Target, a YopX protein domain-containing protein from Clostridium: MSRQIKFRAWHKNSNHMCQNVKTDLLERDYLIFMQYTELSDINGDNIYEGDIVYQTSKILSSEDINFTGEVKFYDGSWWIDNGINAIYLFNKYCENRIVGNRFEGLRY

Starting nanobody (VHH): QLQLVESGGGLVQAGGSMRLSCAASRNINNYFMGWHRQAPGKQRELVAKIFGGYIDYADSVKGRFTISRDNTKNTVYLQMNSLKVEDTAVYYCAASSPDSSTIYWGQGTQVTVSS

In silico complex, binder last:
Amino acid sequence: MSRQIKFRAWHKNSNHMCQNVKTDLLERDYLIFMQYTELSDINGDNIYEGDIVYQTSKILSSEDINFTGEVKFYDGSWWIDNGINAIYLFNKYCENRIVGNRFEGLRY
Amino acid sequence: QLQLVESGGGLVQAGGSMRLSCAASRNINNYFMGWHRQAPGKQRELVAKIFGGYIDYADSVKGRFTISRDNTKNTVYLQMNSLKVEDTAVYYCAASSPDSSTIYWGQGTQVTVSS
């Protein structure tokens, strides 16, 4: 079984996102770790904990499904959570697009 | 095509307040909406942006300015409080889509803060 267990980390003192950080740094108090979800967005970018994701329906109907939130892990699953409502990050009928992250803000 | 029209600018005393509006020609739910400003002799700079309930501010305006949107009116607002002379600029509404590299700009509205 080949799982991609990797992290990025926010460096609190320099306000810098560190990619592919080693797990031996997990207890450093100046780093905030974010786990890779094993999912990619529509552009092929890896989705991490703390990303802000815009999810839309692949199957268009009379009502468009659009949801934006922060990627969080709880209750055994990855969620897109906006602080009021949450939906599953994985949905085969939907597409995800990273639009920012909780430390660097909106990407566009 | 998306059209943006700013309003609400004018002259205001330092320490005062002003509210800018940006009316869009169509639904803006799927757009990054933002305010930028350009002071004389300076480059245009981001002031605030909003998407899907997430908001970013420039450090120079945090705590003084508030961006908001009313999706039923396709309108974005910038509430400016505790205004300073250095806030004097032409303020532009901007919209961009995550699906496109195109940025739509309004015509701008002048804000002048007098001491």

Residues are numbered sequentially along each chain, not by an antibody scheme. The site comprises target strand residues Ile52, Tyr54, Asn66, Thr68, Gly69, Glu70, Arg97, Val99, Gly105 and Leu106, plus Arg107 and Tyr108 in the terminal loop. Every structure and outcome here is a computer prediction, and none has been measured. Mutations are always in the binder and are made on the template, the best design so far.

## Design 1: Asn30→Leu, Gly52→Thr

In CDR1, Asn30 hydrogen-bonds to target Tyr54 and Asn66, while Gly52 in CDR2 grazes target Thr68. With both replaced, predicted affinity decreases. No reliable pose emerges, so lost hydrogen bonds and crowding at position 52 are only possible causes.

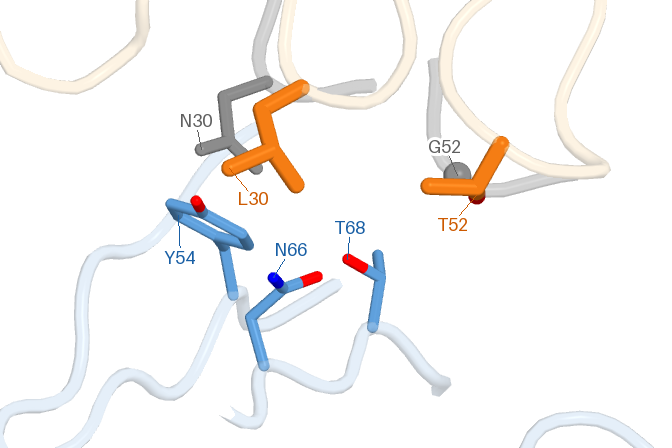
Asn30→Leu and Gly52→Thr, with old side chains gray, new ones orange, and target Tyr54, Asn66 and Thr68 blue. Dashes in these pictures mark polar contacts in a single prediction; the text goes by what most predictions agree on, which may be fewer bonds.

## Design 2: Tyr54→Trp, Pro98→Gln

The binder's Tyr54, in CDR2, lies against target Ile52, Thr68, Gly69 and Leu106 and hydrogen-bonds to the Glu70 backbone. Pro98 in CDR3 rests on target Tyr54, its backbone bonding to target Arg97. The modelled interaction gets weaker. The binder cannot be placed with confidence, and either mutation could be responsible.

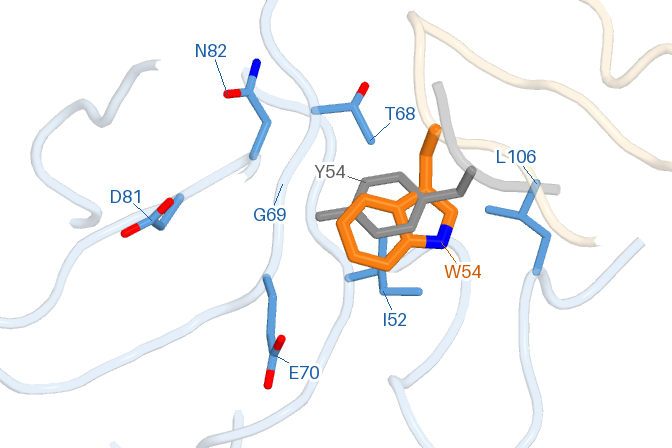
Tyr54→Trp beside target Ile52, Thr68, Gly69, Glu70 and Leu106.

## Design 3: Phe51→Asp, Gly52→Tyr

Phe51 in CDR2 sits among target Tyr54, Thr68, Val99 and Leu106, and neighbouring Gly52 just reaches Thr68. Predicted affinity decreases sharply. The pose is uncertain, but burying a carboxylate in this largely nonpolar patch would be costly, and the tyrosine may not fit.

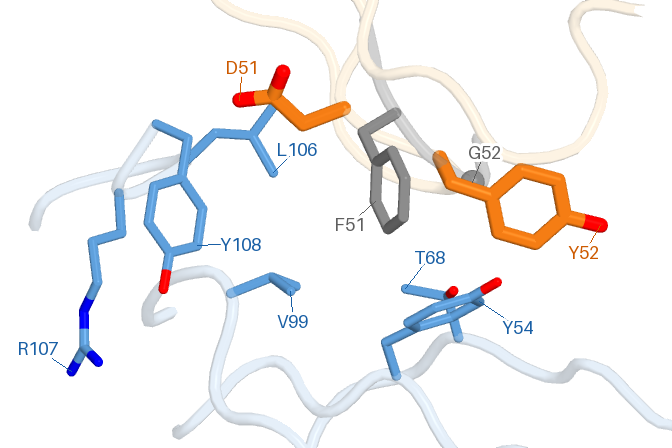
Phe51→Asp and Gly52→Tyr, laid onto the template's pose, near target Tyr54, Thr68, Val99 and Leu106.

## Design 4: Pro98→Gln

This time the proline contacting target Tyr54 and Arg97 changes alone. The modelled interaction becomes much weaker, with no dependable pose. Glutamine may be too long for this spot or may support the loop's shape poorly.

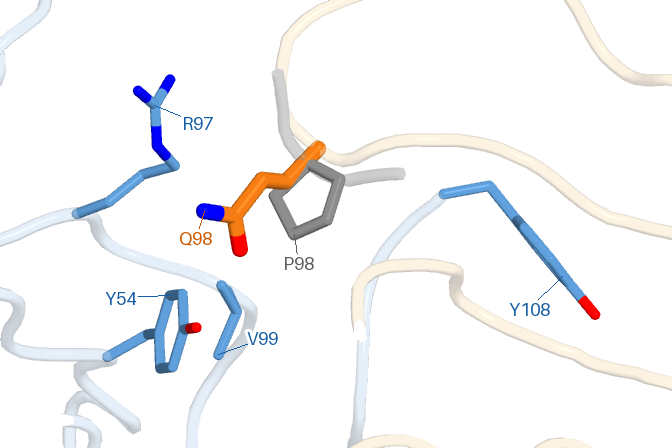
Pro98→Gln with target Tyr54, Arg97, Val99 and Tyr108.

## Design 5: Phe51→His, Tyr54→Thr

These two CDR2 rings both touch target Thr68 and Leu106, and together span the surface from Ile52 to Val99. Replacing them brings a large decrease in predicted affinity. Loss of nonpolar coverage is a plausible cause, though there is no trustworthy pose to confirm it.

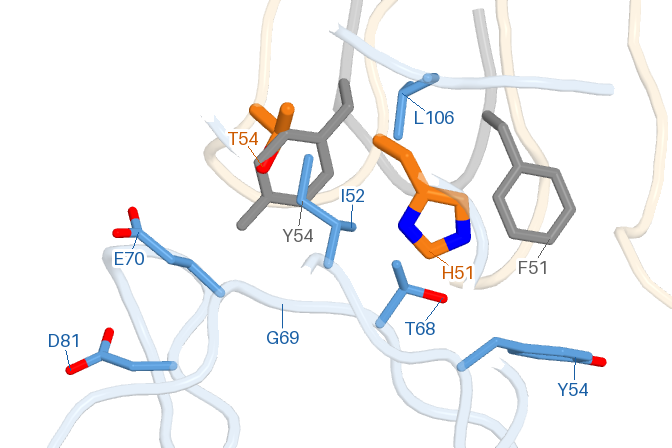
Phe51→His and Tyr54→Thr near target Ile52, Tyr54, Thr68 and Leu106.

## Design 6: Tyr54→Asp, Asp99→Ile

Binder Tyr54 covers the patch around target Ile52, and Asp99 in CDR3 forms a salt bridge with target Arg97. The result is a far weaker modelled interaction and an unsettled pose. Removing a packing ring and a charge pair probably hurts, but their shares cannot be separated.

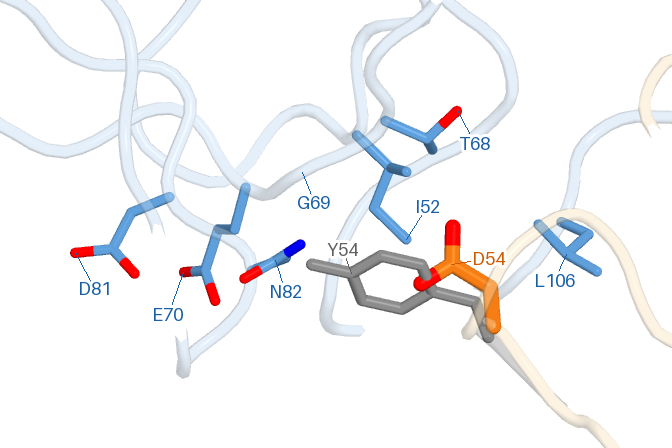
Tyr54→Asp, superimposed on the template's pose, with target Ile52, Thr68, Gly69 and Glu70.

## Design 7: Ser96→Met

Ser96 in CDR3 has no consistent contact with the target. Predicted affinity increases, and this design becomes the template.

Met96 packs against target Tyr108, which also gains a hydrogen bond from framework His36 and contact with framework Leu46. Binder Asn30 trades its two hydrogen bonds for packing on target Tyr54, and binder Lys49 loses its bond to the Tyr108 backbone. The long, flexible methionine seems to help enclose the terminal tyrosine, outweighing those losses.

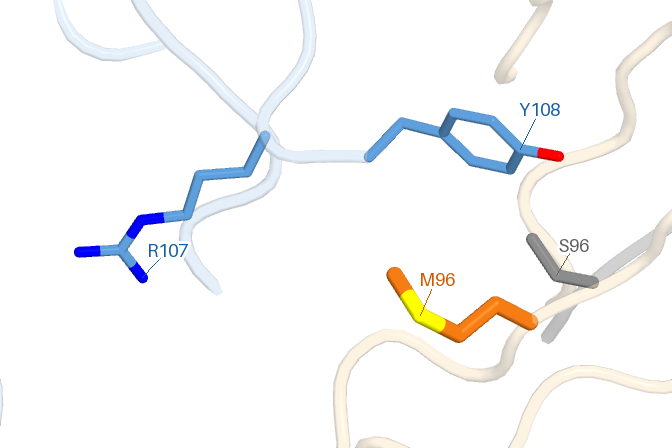
Ser96→Met beside target Arg107 and Tyr108.

## Design 8: Phe32→Leu

In the new template, Phe32 of CDR1 contacts target Val99, Leu106, Arg107 and Tyr108. With leucine, the modelled interaction gets much weaker and no convincing pose remains. Hydrophobicity alone appears insufficient, and the ring's breadth probably matters.

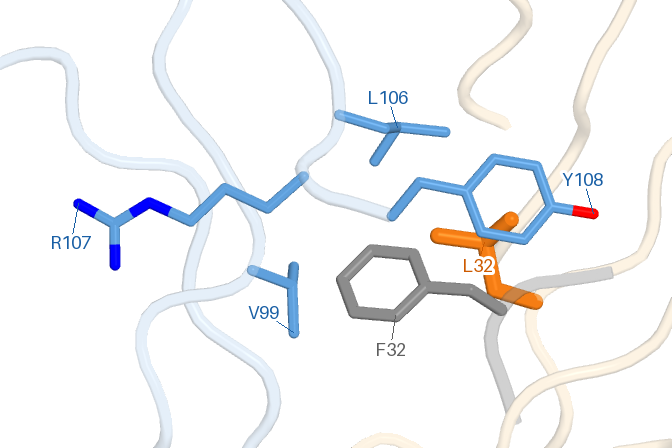
Phe32→Leu among target Val99, Leu106, Arg107 and Tyr108.

## Design 9: Lys49→Met, Phe51→Asn

Lys49 in CDR2 hydrogen-bonds to the target Leu106 backbone and lies along Leu106 and Tyr108. Binder Phe51 touches target Tyr54, Val99 and Leu106. Predicted affinity falls steeply, and the pose is unresolved. Methionine cannot donate lysine's hydrogen bond and asparagine offers little nonpolar surface, so both may contribute.

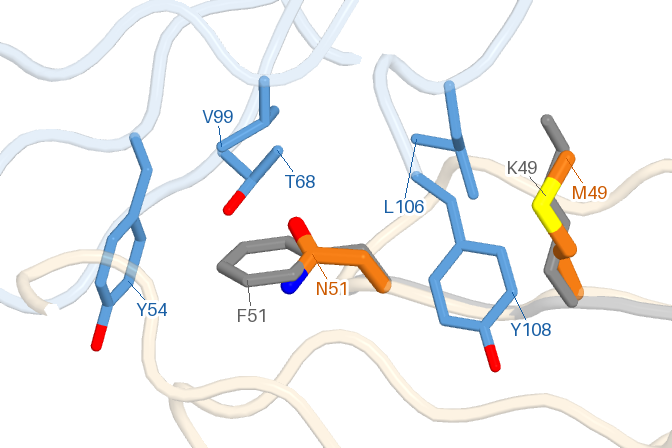
Lys49→Met and Phe51→Asn, overlaid on the template's pose, with target Tyr54, Val99, Leu106 and Tyr108.

## Design 10: Pro98→Thr, Ile103→Leu

Pro98 now rests on target Val99, while Ile103, also in CDR3, makes no lasting contact. The modelled interaction gets stronger, and both mutations join the template.

Leu103 reaches target Tyr108. Thr98 only brushes target Asn43, Tyr54, Arg97 and Val99, and binder Asp99 loses its packing against Arg97. Further enclosure of Tyr108 is a likely explanation, although neither mutation is tested alone.

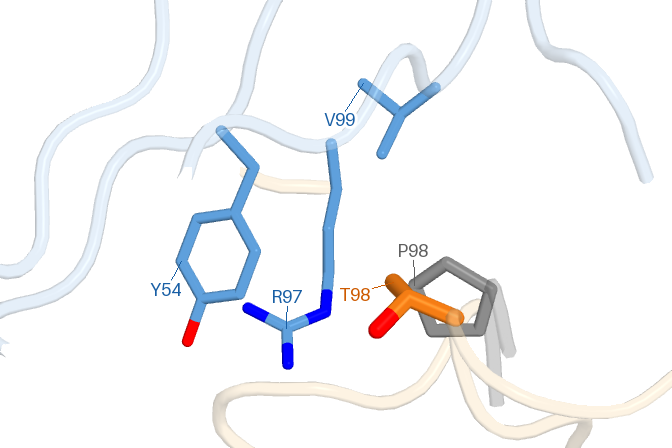
Pro98→Thr near target Tyr54, Arg97 and Val99.

## Design 11: Gly52→Asn, Thr98→Glu

Both residues make only glancing contact, Gly52 with target Thr68 and Thr98 around target Tyr54 and Arg97. Predicted affinity decreases greatly.

Asn52 packs against target Tyr54 and Thr68 and hydrogen-bonds to Asn66 and Thr68. Glu98 contacts target Tyr54 and forms a salt bridge with Arg97. Meanwhile, binder Asn30 leaves target Tyr54, binder Leu46 leaves Tyr108, and binder Tyr54 loses its backbone partner at Glu70. The new polar contacts may not repay these losses and the cost of shedding water.

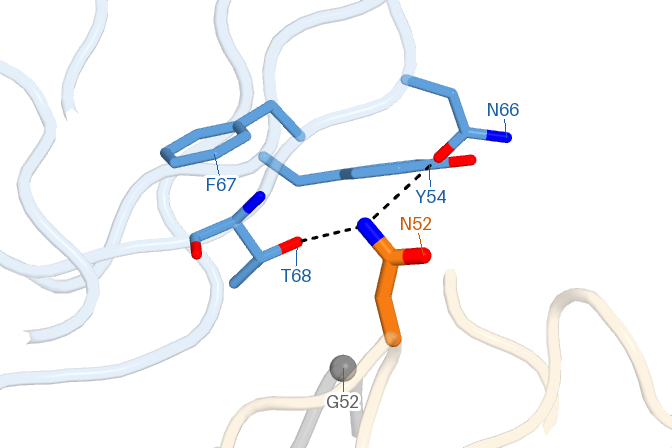
Gly52→Asn with target Tyr54, Asn66, Phe67 and Thr68.

## Design 12: Tyr54→Trp

Binder Tyr54 still covers target Ile52, Thr68, Gly69 and Leu106 and bonds to the Glu70 backbone. Tryptophan weakens the modelled interaction. It keeps those packing partners and touches Glu70, but makes no hydrogen bond there. The larger ring may fit the patch less well.

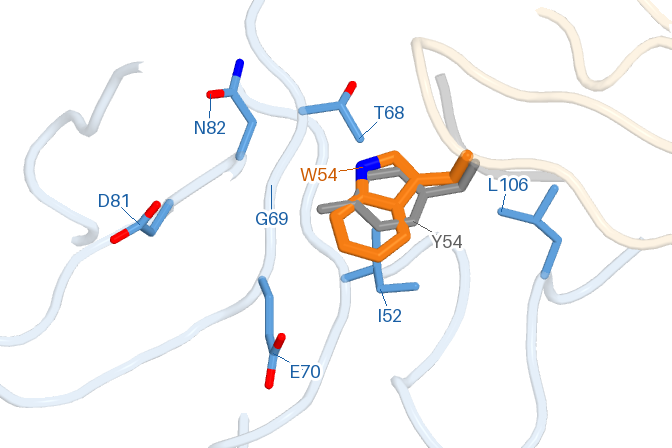
Tyr54→Trp against target Ile52, Thr68, Gly69, Glu70 and Leu106.

## Design 13: Phe32→Met

Phe32 bridges target Val99 and the stretch from Leu106 to Tyr108. Predicted affinity decreases. Met32 holds that stretch but loses Val99, while binder Asp56 gains packing on target Gly105 and Leu106, and Thr98 on target Tyr54. As with leucine, an aliphatic chain seems a poor substitute for the flat ring.

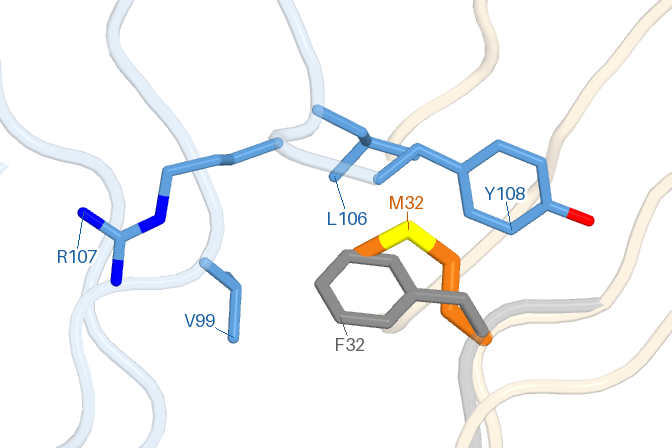
Phe32→Met with target Val99, Leu106, Arg107 and Tyr108.

## Design 14: Ile55→Leu, Ala94→Ser

Ile55 in CDR2 lightly touches target Leu106, as Ala94 in CDR3 does target Tyr108. The modelled interaction gets weaker.

Neither new residue holds a steady contact. Binder Lys49 regains its bond to the Tyr108 backbone and Asp56 adds packing, but Phe32 loses target Arg107, and Tyr108 loses the His36 hydrogen bond and Leu46 contact. A disturbed fit around the target's tail may be the cause.

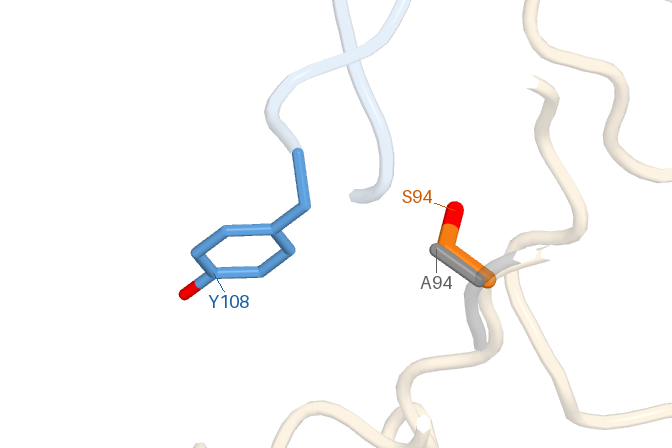
Ala94→Ser beside target Tyr108.

## Design 15: Asn29→Asp, Tyr54→Phe

Asn29 in CDR1 skims target Tyr54 and Asn66. Binder Tyr54 lies on the Ile52 patch, bonded to the target Glu70 backbone. Predicted affinity increases, and the template takes both mutations.

Asp29 hydrogen-bonds to target Asn66. Phe54 keeps target Ile52, Thr68 and Gly69 while giving up Leu106 and the Glu70 bond. The hydroxyl therefore looks dispensable here, though the gain could come from either mutation.

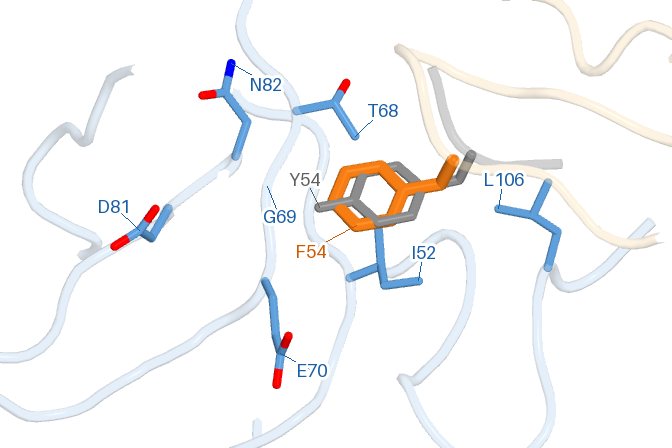
Tyr54→Phe near target Ile52, Thr68, Gly69 and Glu70.

## Design 16: Gly34→Leu, Asp56→Thr

Gly34 in CDR1 is just within reach of target Tyr108. Asp56 in CDR2 touches target Gly105 and hydrogen-bonds to the Leu106 backbone. The modelled interaction becomes far weaker.

Thr56 keeps the hydrogen bond but not Gly105, and binder Phe54 picks up Leu106. Leu34 hardly engages Tyr108, which again loses its His36 bond and Leu46 contact. Added bulk at position 34 may displace the tyrosine, but a cost from Thr56 cannot be excluded.

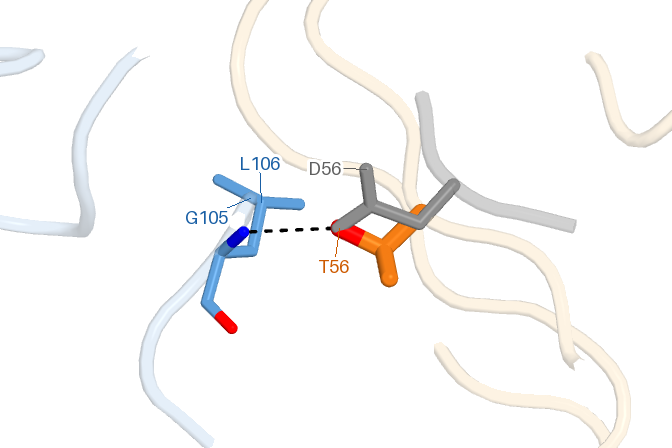
Asp56→Thr beside target Gly105 and Leu106.

## Design 17: Phe54→Ser, Leu103→Ile

Phe54 covers target Ile52, Thr68 and Gly69, and Leu103 leans on target Tyr108. A large drop in predicted affinity follows, leaving no reliable pose. Serine is probably too small to replace the ring, and restoring isoleucine may forfeit the Tyr108 contact.

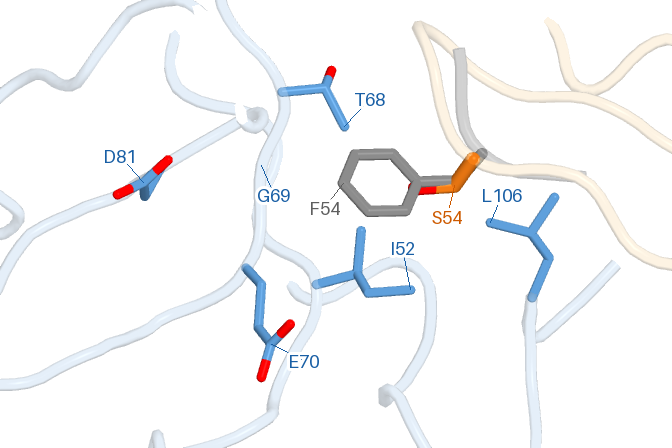
Phe54→Ser with target Ile52, Thr68, Gly69 and Glu70.

## Design 18: Gly34→Tyr, Gly52→Leu

These glycines make marginal contact with target Tyr108 and Thr68, respectively. The modelled interaction gets much weaker. With the pose in doubt, contacts offer no explanation, though either position may lack room for a large side chain.

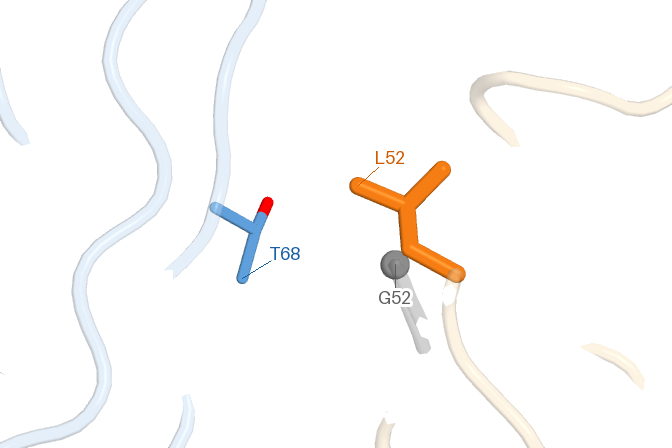
Gly52→Leu beside target Thr68.

## The best design and what the target favors

Design 15 is the best overall, carrying Asn29→Asp, Tyr54→Phe, Ser96→Met, Pro98→Thr and Ile103→Leu. Its predicted affinity is far above that of the start, and its interface is modelled with moderate confidence.

Final sequence: QLQLVESGGGLVQAGGSMRLSCAASRNIDNYFMGWHRQAPGKQRELVAKIFGGFIDYADSVKGRFTISRDNTKNTVYLQMNSLKVEDTAVYYCAAMSTDSSTLYWGQGTQVTVSS

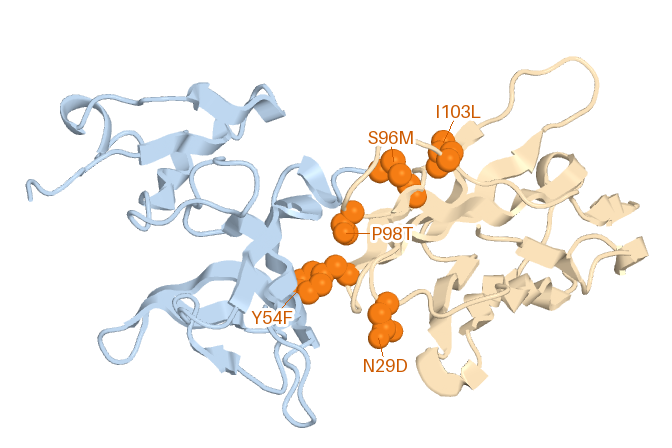
The final complex, with the target pale blue, the binder pale orange and side chains that differ from the start as orange spheres.

The predictions favor an aromatic core on the binder: Phe32 and Phe51 over target Val99 and Leu106, and phenylalanine or tyrosine at position 54 over target Ile52, Thr68 and Gly69. They also favor surrounding target Tyr108 with nonpolar Met96, Leu103 and Leu46, plus a hydrogen bond from His36. The best design's other polar anchors, none tested alone, are Lys49 and Asp56 on the target Leu106 backbone, Asp99 on target Arg97, and Asp29 on target Asn66.

The predictions disfavor leucine or methionine at binder position 32, tryptophan at 54, and glutamine at 98, where compact proline and threonine are tolerated. Paired mutations also argue, less directly, against small polar residues at 51 or 54, glutamate at 98, and enlarging Gly34 or Gly52. Extra contacts elsewhere do not raise predicted affinity in any design that loosens the framework's hold on target Tyr108.